Designing a minibinder against a plasmid maintenance system antidote protein

The target was the plasmid maintenance system antidote protein from Cyanophyceae.

Target sequence: MIETTRTFTPDWVSPPGDTIADILEERDWTQVQLAERLGYTTKHISQLINGKAPINEETALKLERVLGSTTAFWLNREAQYRAALARIEEENRLKGWTCWLEGATRKSEIGV

Starting binder sequence: DYLYRLLARRKDVVSDELLDLYYRFSTSFERIFSQASEGERALILQNYRDSFYVMYLRHRKVFKAVLASQ

All structures were modelled and all effects on binding were predicted from those models; nothing was measured.

1. The starting binder served as the first template. The change L57E put a negative charge in its helix 3, where leucine had rested against target I23. L57E was expected to weaken binding greatly. The candidate could not be placed reliably on the target, so its contacts were unknown, but glutamate was probably a poor partner for the nonpolar isoleucine.

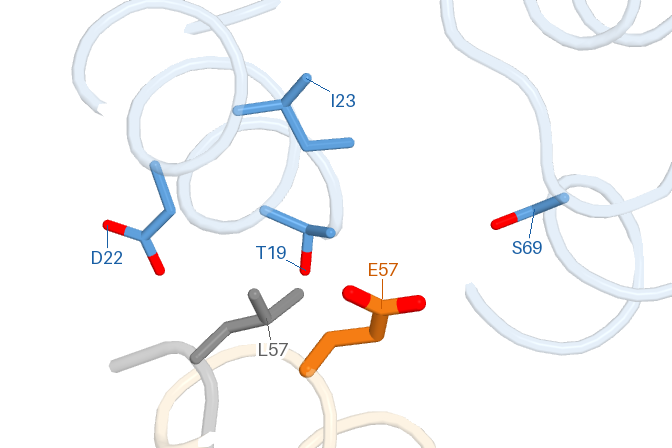
L57E beside target T19, D22, I23 and S69, with the old side chain gray, the new one orange and the target's residues blue. Only one of the repeated predictions is pictured each time, with dashes for its possible hydrogen bonds; the description keeps to bonds found in a majority of the models.

2. V54Q replaced a helix 3 valine that lay against target F73 and R77. This candidate was predicted to bind far less strongly than the template. No dependable binding arrangement emerged. A longer, polar side chain may have fitted badly where a compact hydrophobic one had met the aromatic ring.

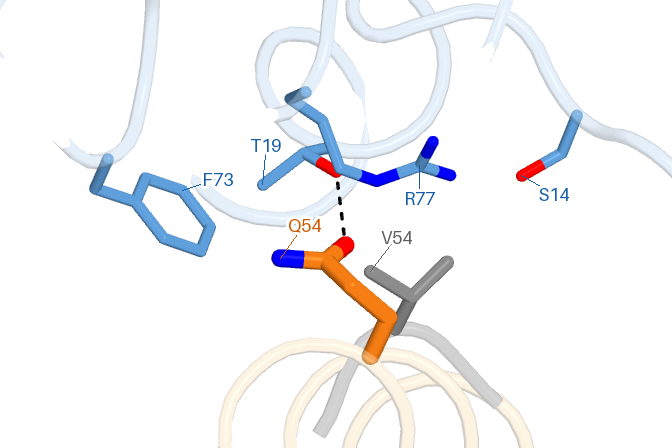
V54Q with target S14, T19, F73 and R77.

3. In binder helix 2, S28V exchanged a serine touching target F8 for valine. The modelled grip on the target tightened greatly, and this candidate became the template. V28 still met F8, binder F29 and I32 now joined it there, and binder F25 reached target P10. Replacing a hydroxyl with nonpolar bulk likely completed a hydrophobic patch around the F8 ring.

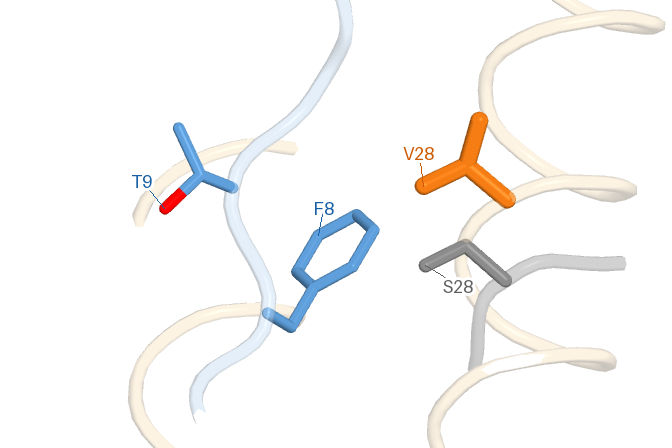
S28V with target F8 and T9.

4. R31D reversed the charge of a helix 2 residue that had no steady contact with the target. Predicted binding deteriorated sharply. D31 made no lasting contact either, and binder R60 gained a salt bridge to target E26. The contacts did not explain the loss.

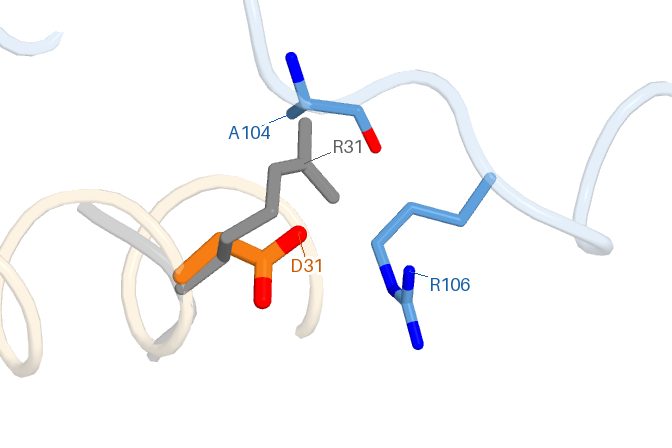
R31D with target A104 and R106, the old binder superimposed on the new pose.

5. R58D reversed a charge in helix 3, where arginine had lain against target D18 and formed salt bridges with D18 and D22. As a result, computed affinity fell steeply. The candidate's position on the target was uncertain. Most likely, a carboxylate facing these aspartates turned attraction into repulsion.

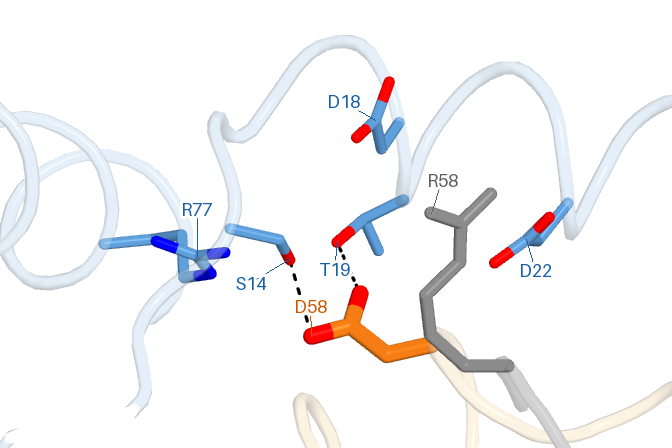
R58D with target S14, D18, T19, D22 and R77.

6. F25I removed a helix 2 aromatic ring that spanned target F8, P10 and W12. The change was expected to weaken binding substantially. I25 reached only W12, and binder E40 lost its packing, hydrogen bond and salt bridge with target R6. The smaller, branched side chain apparently could not cover as much of the target's loop, which may have unsettled it farther along.

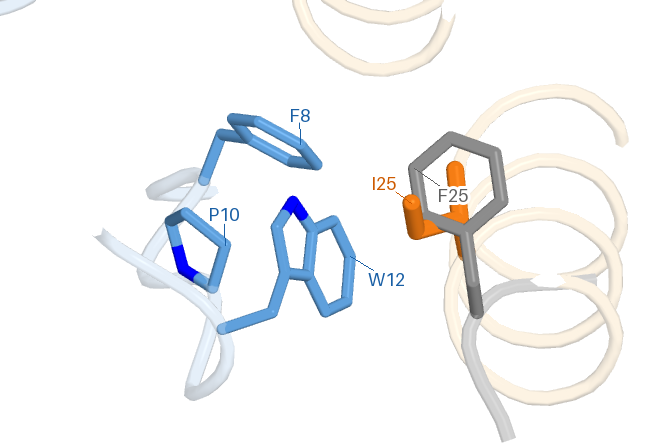
F25I with target F8, P10 and W12.

7. Q35F put an aromatic ring at the end of helix 2, where glutamine had leaned on target R6 and hydrogen-bonded to it through the binder's backbone. The candidate was predicted to bind less strongly than the template. The backbone bond survived, but the packing disappeared. A rigid ring perhaps followed the arginine less easily than flexible glutamine had.

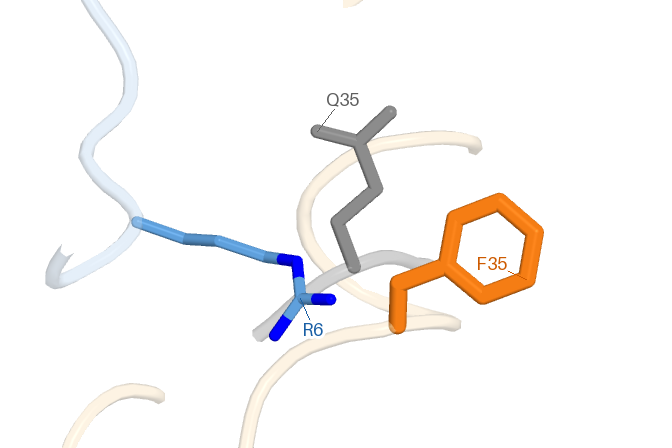
Q35F with target R6.

8. L57F enlarged the binder leucine next to target I23 while keeping it hydrophobic. The modelled grip loosened greatly, and no trustworthy complex was obtained. Taken with L57E, this suggested that the site needed leucine's size and shape as well as its nonpolar character.

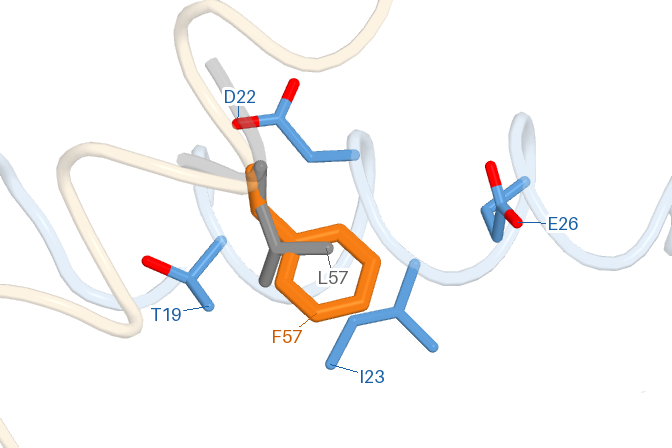
L57F with target T19, D22, I23 and E26.

9. A36G removed a methyl group from the loop between binder helices 2 and 3, where alanine had only grazed target R6. Predicted binding deteriorated severely, and the candidate had no well-defined placement. So faint a contact hardly explained this. Glycine may have disturbed the shape of the turn that positioned its neighbours around R6.

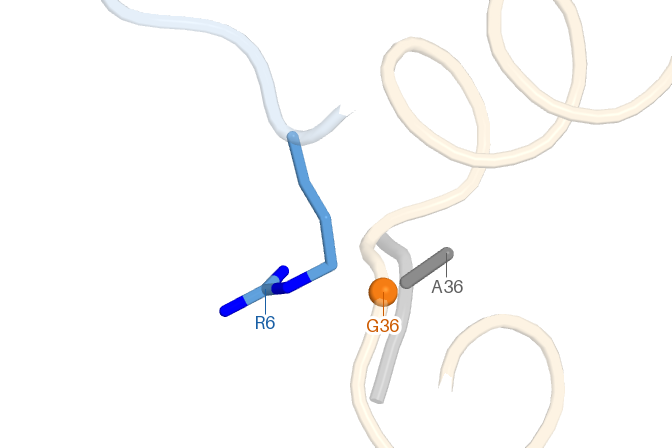
A36G with target R6, the candidate superimposed on the template's pose.

10. I44Q placed a polar amide in helix 3, where isoleucine had pressed against target R6 and T7. Computed affinity decreased greatly as a result. Q44 found no steady partner and the binder shifted, its F25, F29 and I32 parting from target P10, F8 and R6, respectively. Binder N47 gained a hydrogen bond to target Q80, and binder R60 and K61 gained salt bridges to target E26 and E25. These polar links apparently could not replace close packing along the loop.

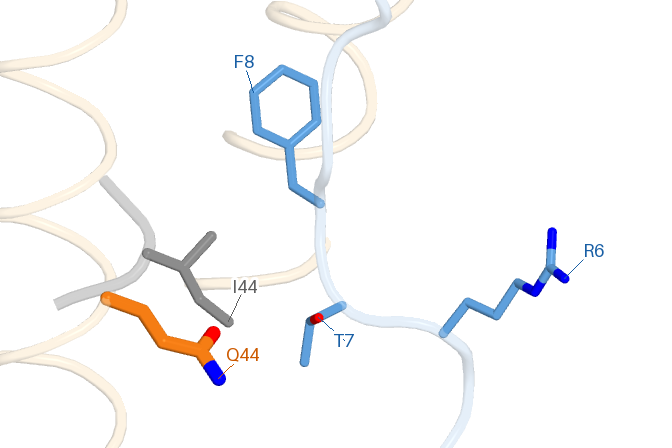
I44Q with target R6, T7 and F8.

11. R60G removed a helix 3 side chain that had formed salt bridges with target D22 and E25 and lain along E25. This was expected to weaken binding greatly. The binding arrangement could not be established. Glycine offered no side chain for contact and tends to destabilize helices, so the lost charge was not necessarily the cause.

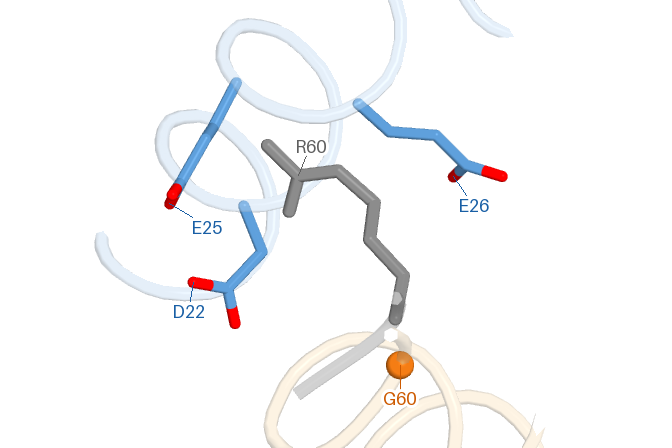
R60G with target D22, E25 and E26.

12. I32V trimmed one carbon from a helix 2 residue touching target R6 and F8. The candidate was predicted to bind more strongly than the template and took its place, carrying S28V along. V32 kept both partners, and binder D50 gained a salt bridge to target R77. The smaller side chain may have let the helices settle more comfortably against the target.

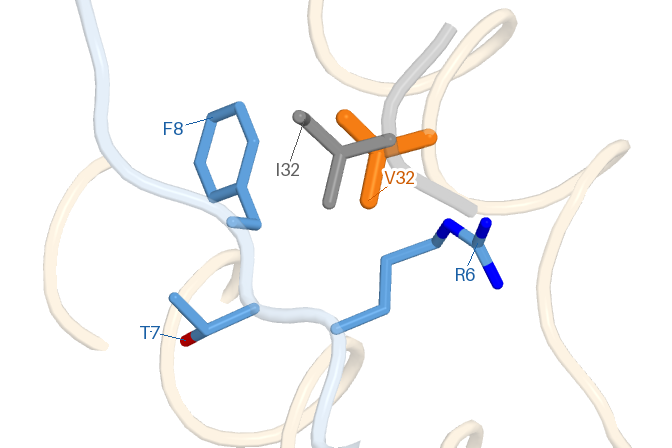
I32V with target R6, T7 and F8.

13. F29G stripped helix 2 of a ring that had sat against target F8. The modelled grip loosened sharply. G29 scarcely reached F8, binder Q35 lost its packing against target R6, binder E40 lost its hydrogen bond to that residue's backbone, and the bridge from binder D50 to target R77 broke. New contacts from binder R24 to target D11, and from binder S51 to target F8 and R77, did not compensate. Glycine probably both uncovered F8 and weakened the helix.

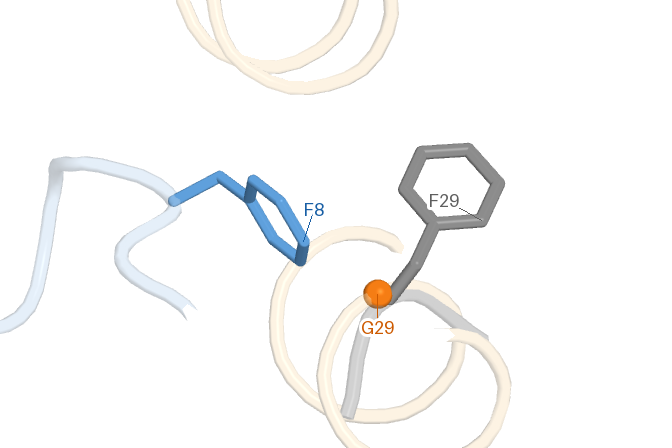
F29G with target F8.

14. E40K reversed a charge early in helix 3. The glutamate had touched target T5 and R6, holding R6 by both a salt bridge and a hydrogen bond to its backbone. Predicted binding deteriorated greatly, and no reliable arrangement was found. Lysine likely repelled the arginine and could not stand in as a hydrogen-bond acceptor.

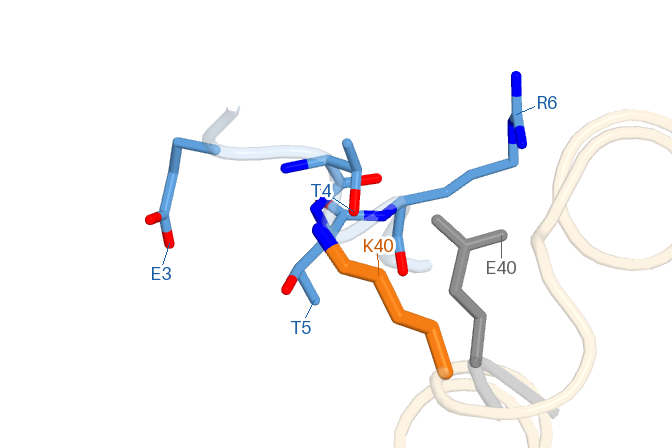
E40K with target E3, T4, T5 and R6, the candidate superimposed on the template's pose.

15. R60L put leucine in place of the binder arginine that touched and formed salt bridges with target D22 and E25. Computed affinity roughly held, and the template was kept. L60 rested against target E26, binder L57 gained contact with target D22, and binder K64 lost its bridge to E26. Set beside R60G, this suggested that a helix-favoring side chain able to pack mattered more here than a positive charge.

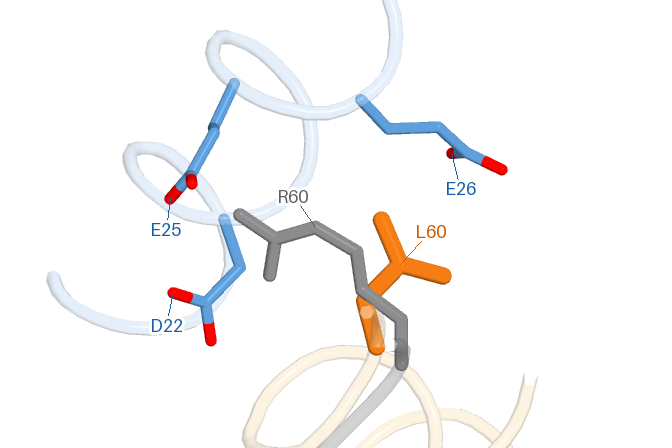
R60L with target D22, E25 and E26.

16. V54M lengthened the helix 3 valine, which in this template touched target W12 and F73. The change was expected to weaken binding greatly. The candidate could not be positioned with any certainty. Since nonpolar methionine and polar glutamine both fared badly, limited room was a likelier explanation than polarity alone.

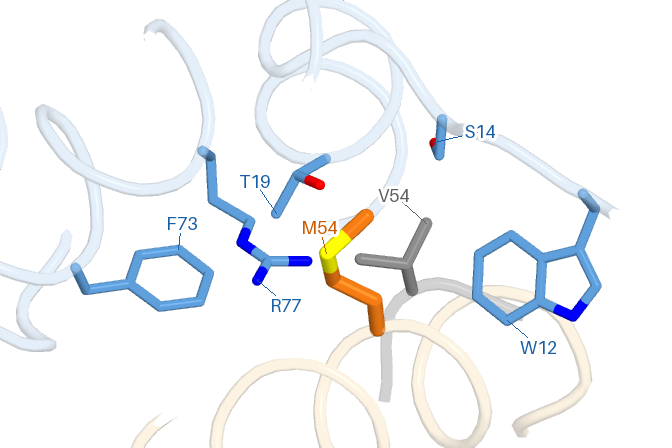
V54M with target W12, S14, T19, F73 and R77.

17. I44V shortened the binder isoleucine lying against target R6 and T7. The candidate was predicted to bind far less strongly than the template. V44 only brushed target R6, T7 and F8, and binder D50 lost its bridge to target R77, although binder R60 gained one to target E26. Together with I44Q, this implied a need for both reach and hydrophobicity. The same trim that had helped at position 32 seemed to leave a gap here.

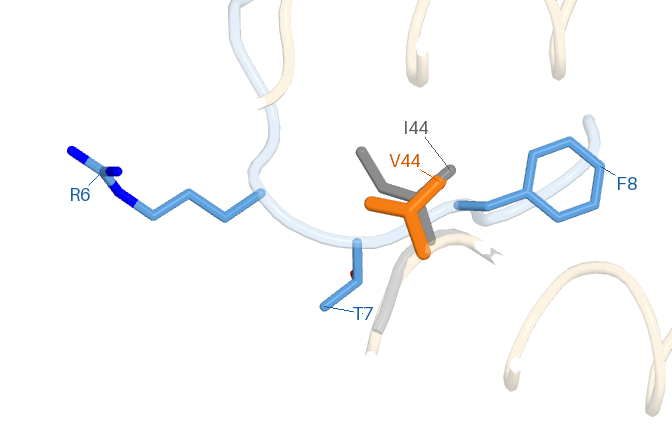
I44V with target R6, T7 and F8.

18. A36Q placed a longer, polar side chain in the binder's loop, where alanine had made only glancing contact with target R6. Predicted binding deteriorated sharply. Q36 did lie against R6, but binder Q35 lost its packing and hydrogen bond there, and binder E40 lost its bond to the R6 backbone. Binder S51 gained a hydrogen bond to target R77. As with glycine, the likely cost was a disturbed arrangement around R6.

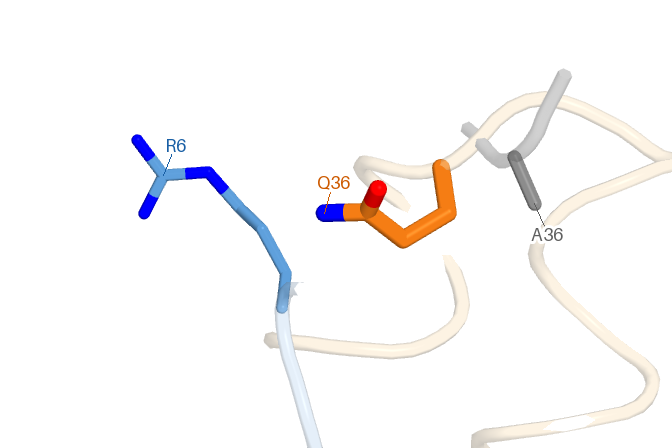
A36Q with target R6.

The best design overall was candidate 12, which carried S28V and I32V and was predicted to bind far more strongly than the starting binder, with a confidently modelled interface.

Final binder sequence: DYLYRLLARRKDVVSDELLDLYYRFSTVFERVFSQASEGERALILQNYRDSFYVMYLRHRKVFKAVLASQ

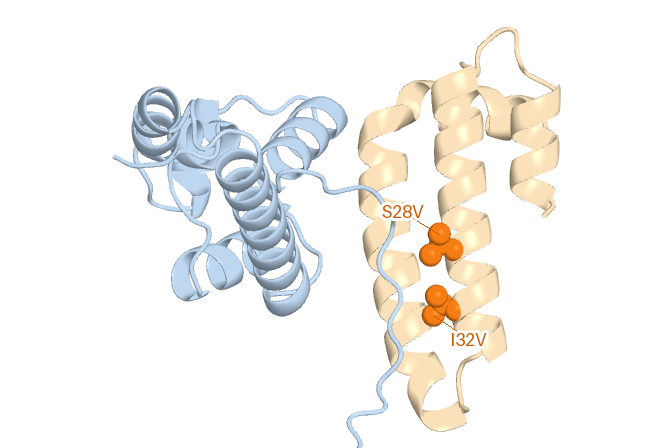
The final complex, with the target pale blue, the binder pale orange and the side chains changed by S28V and I32V as orange spheres.

The predictions favored a closely fitted hydrophobic surface along the target's loop from R6 to W12. On the binder, that meant aromatic F25 and F29 and compact V28 and V32 around target F8, with the full reach of I44 against target R6 and T7. Target R6 was best held by the binder's acidic E40 and flexible Q35, with alanine at position 36 in the turn between them.

Farther along helix 3, the predictions favored small, nonpolar V54 against target W12 and F73, leucine at 57 against target I23, and positive R58 facing target D18 and D22. Binder position 60 accepted arginine or leucine. They argued against glycine at 29, 36 or 60, extra bulk at 35, 36, 54 or 57, smaller side chains at 25 or 44, polar ones at 44, 54 or 57, and charge reversal at 40, 58 or even 31, which had no steady contact with the target.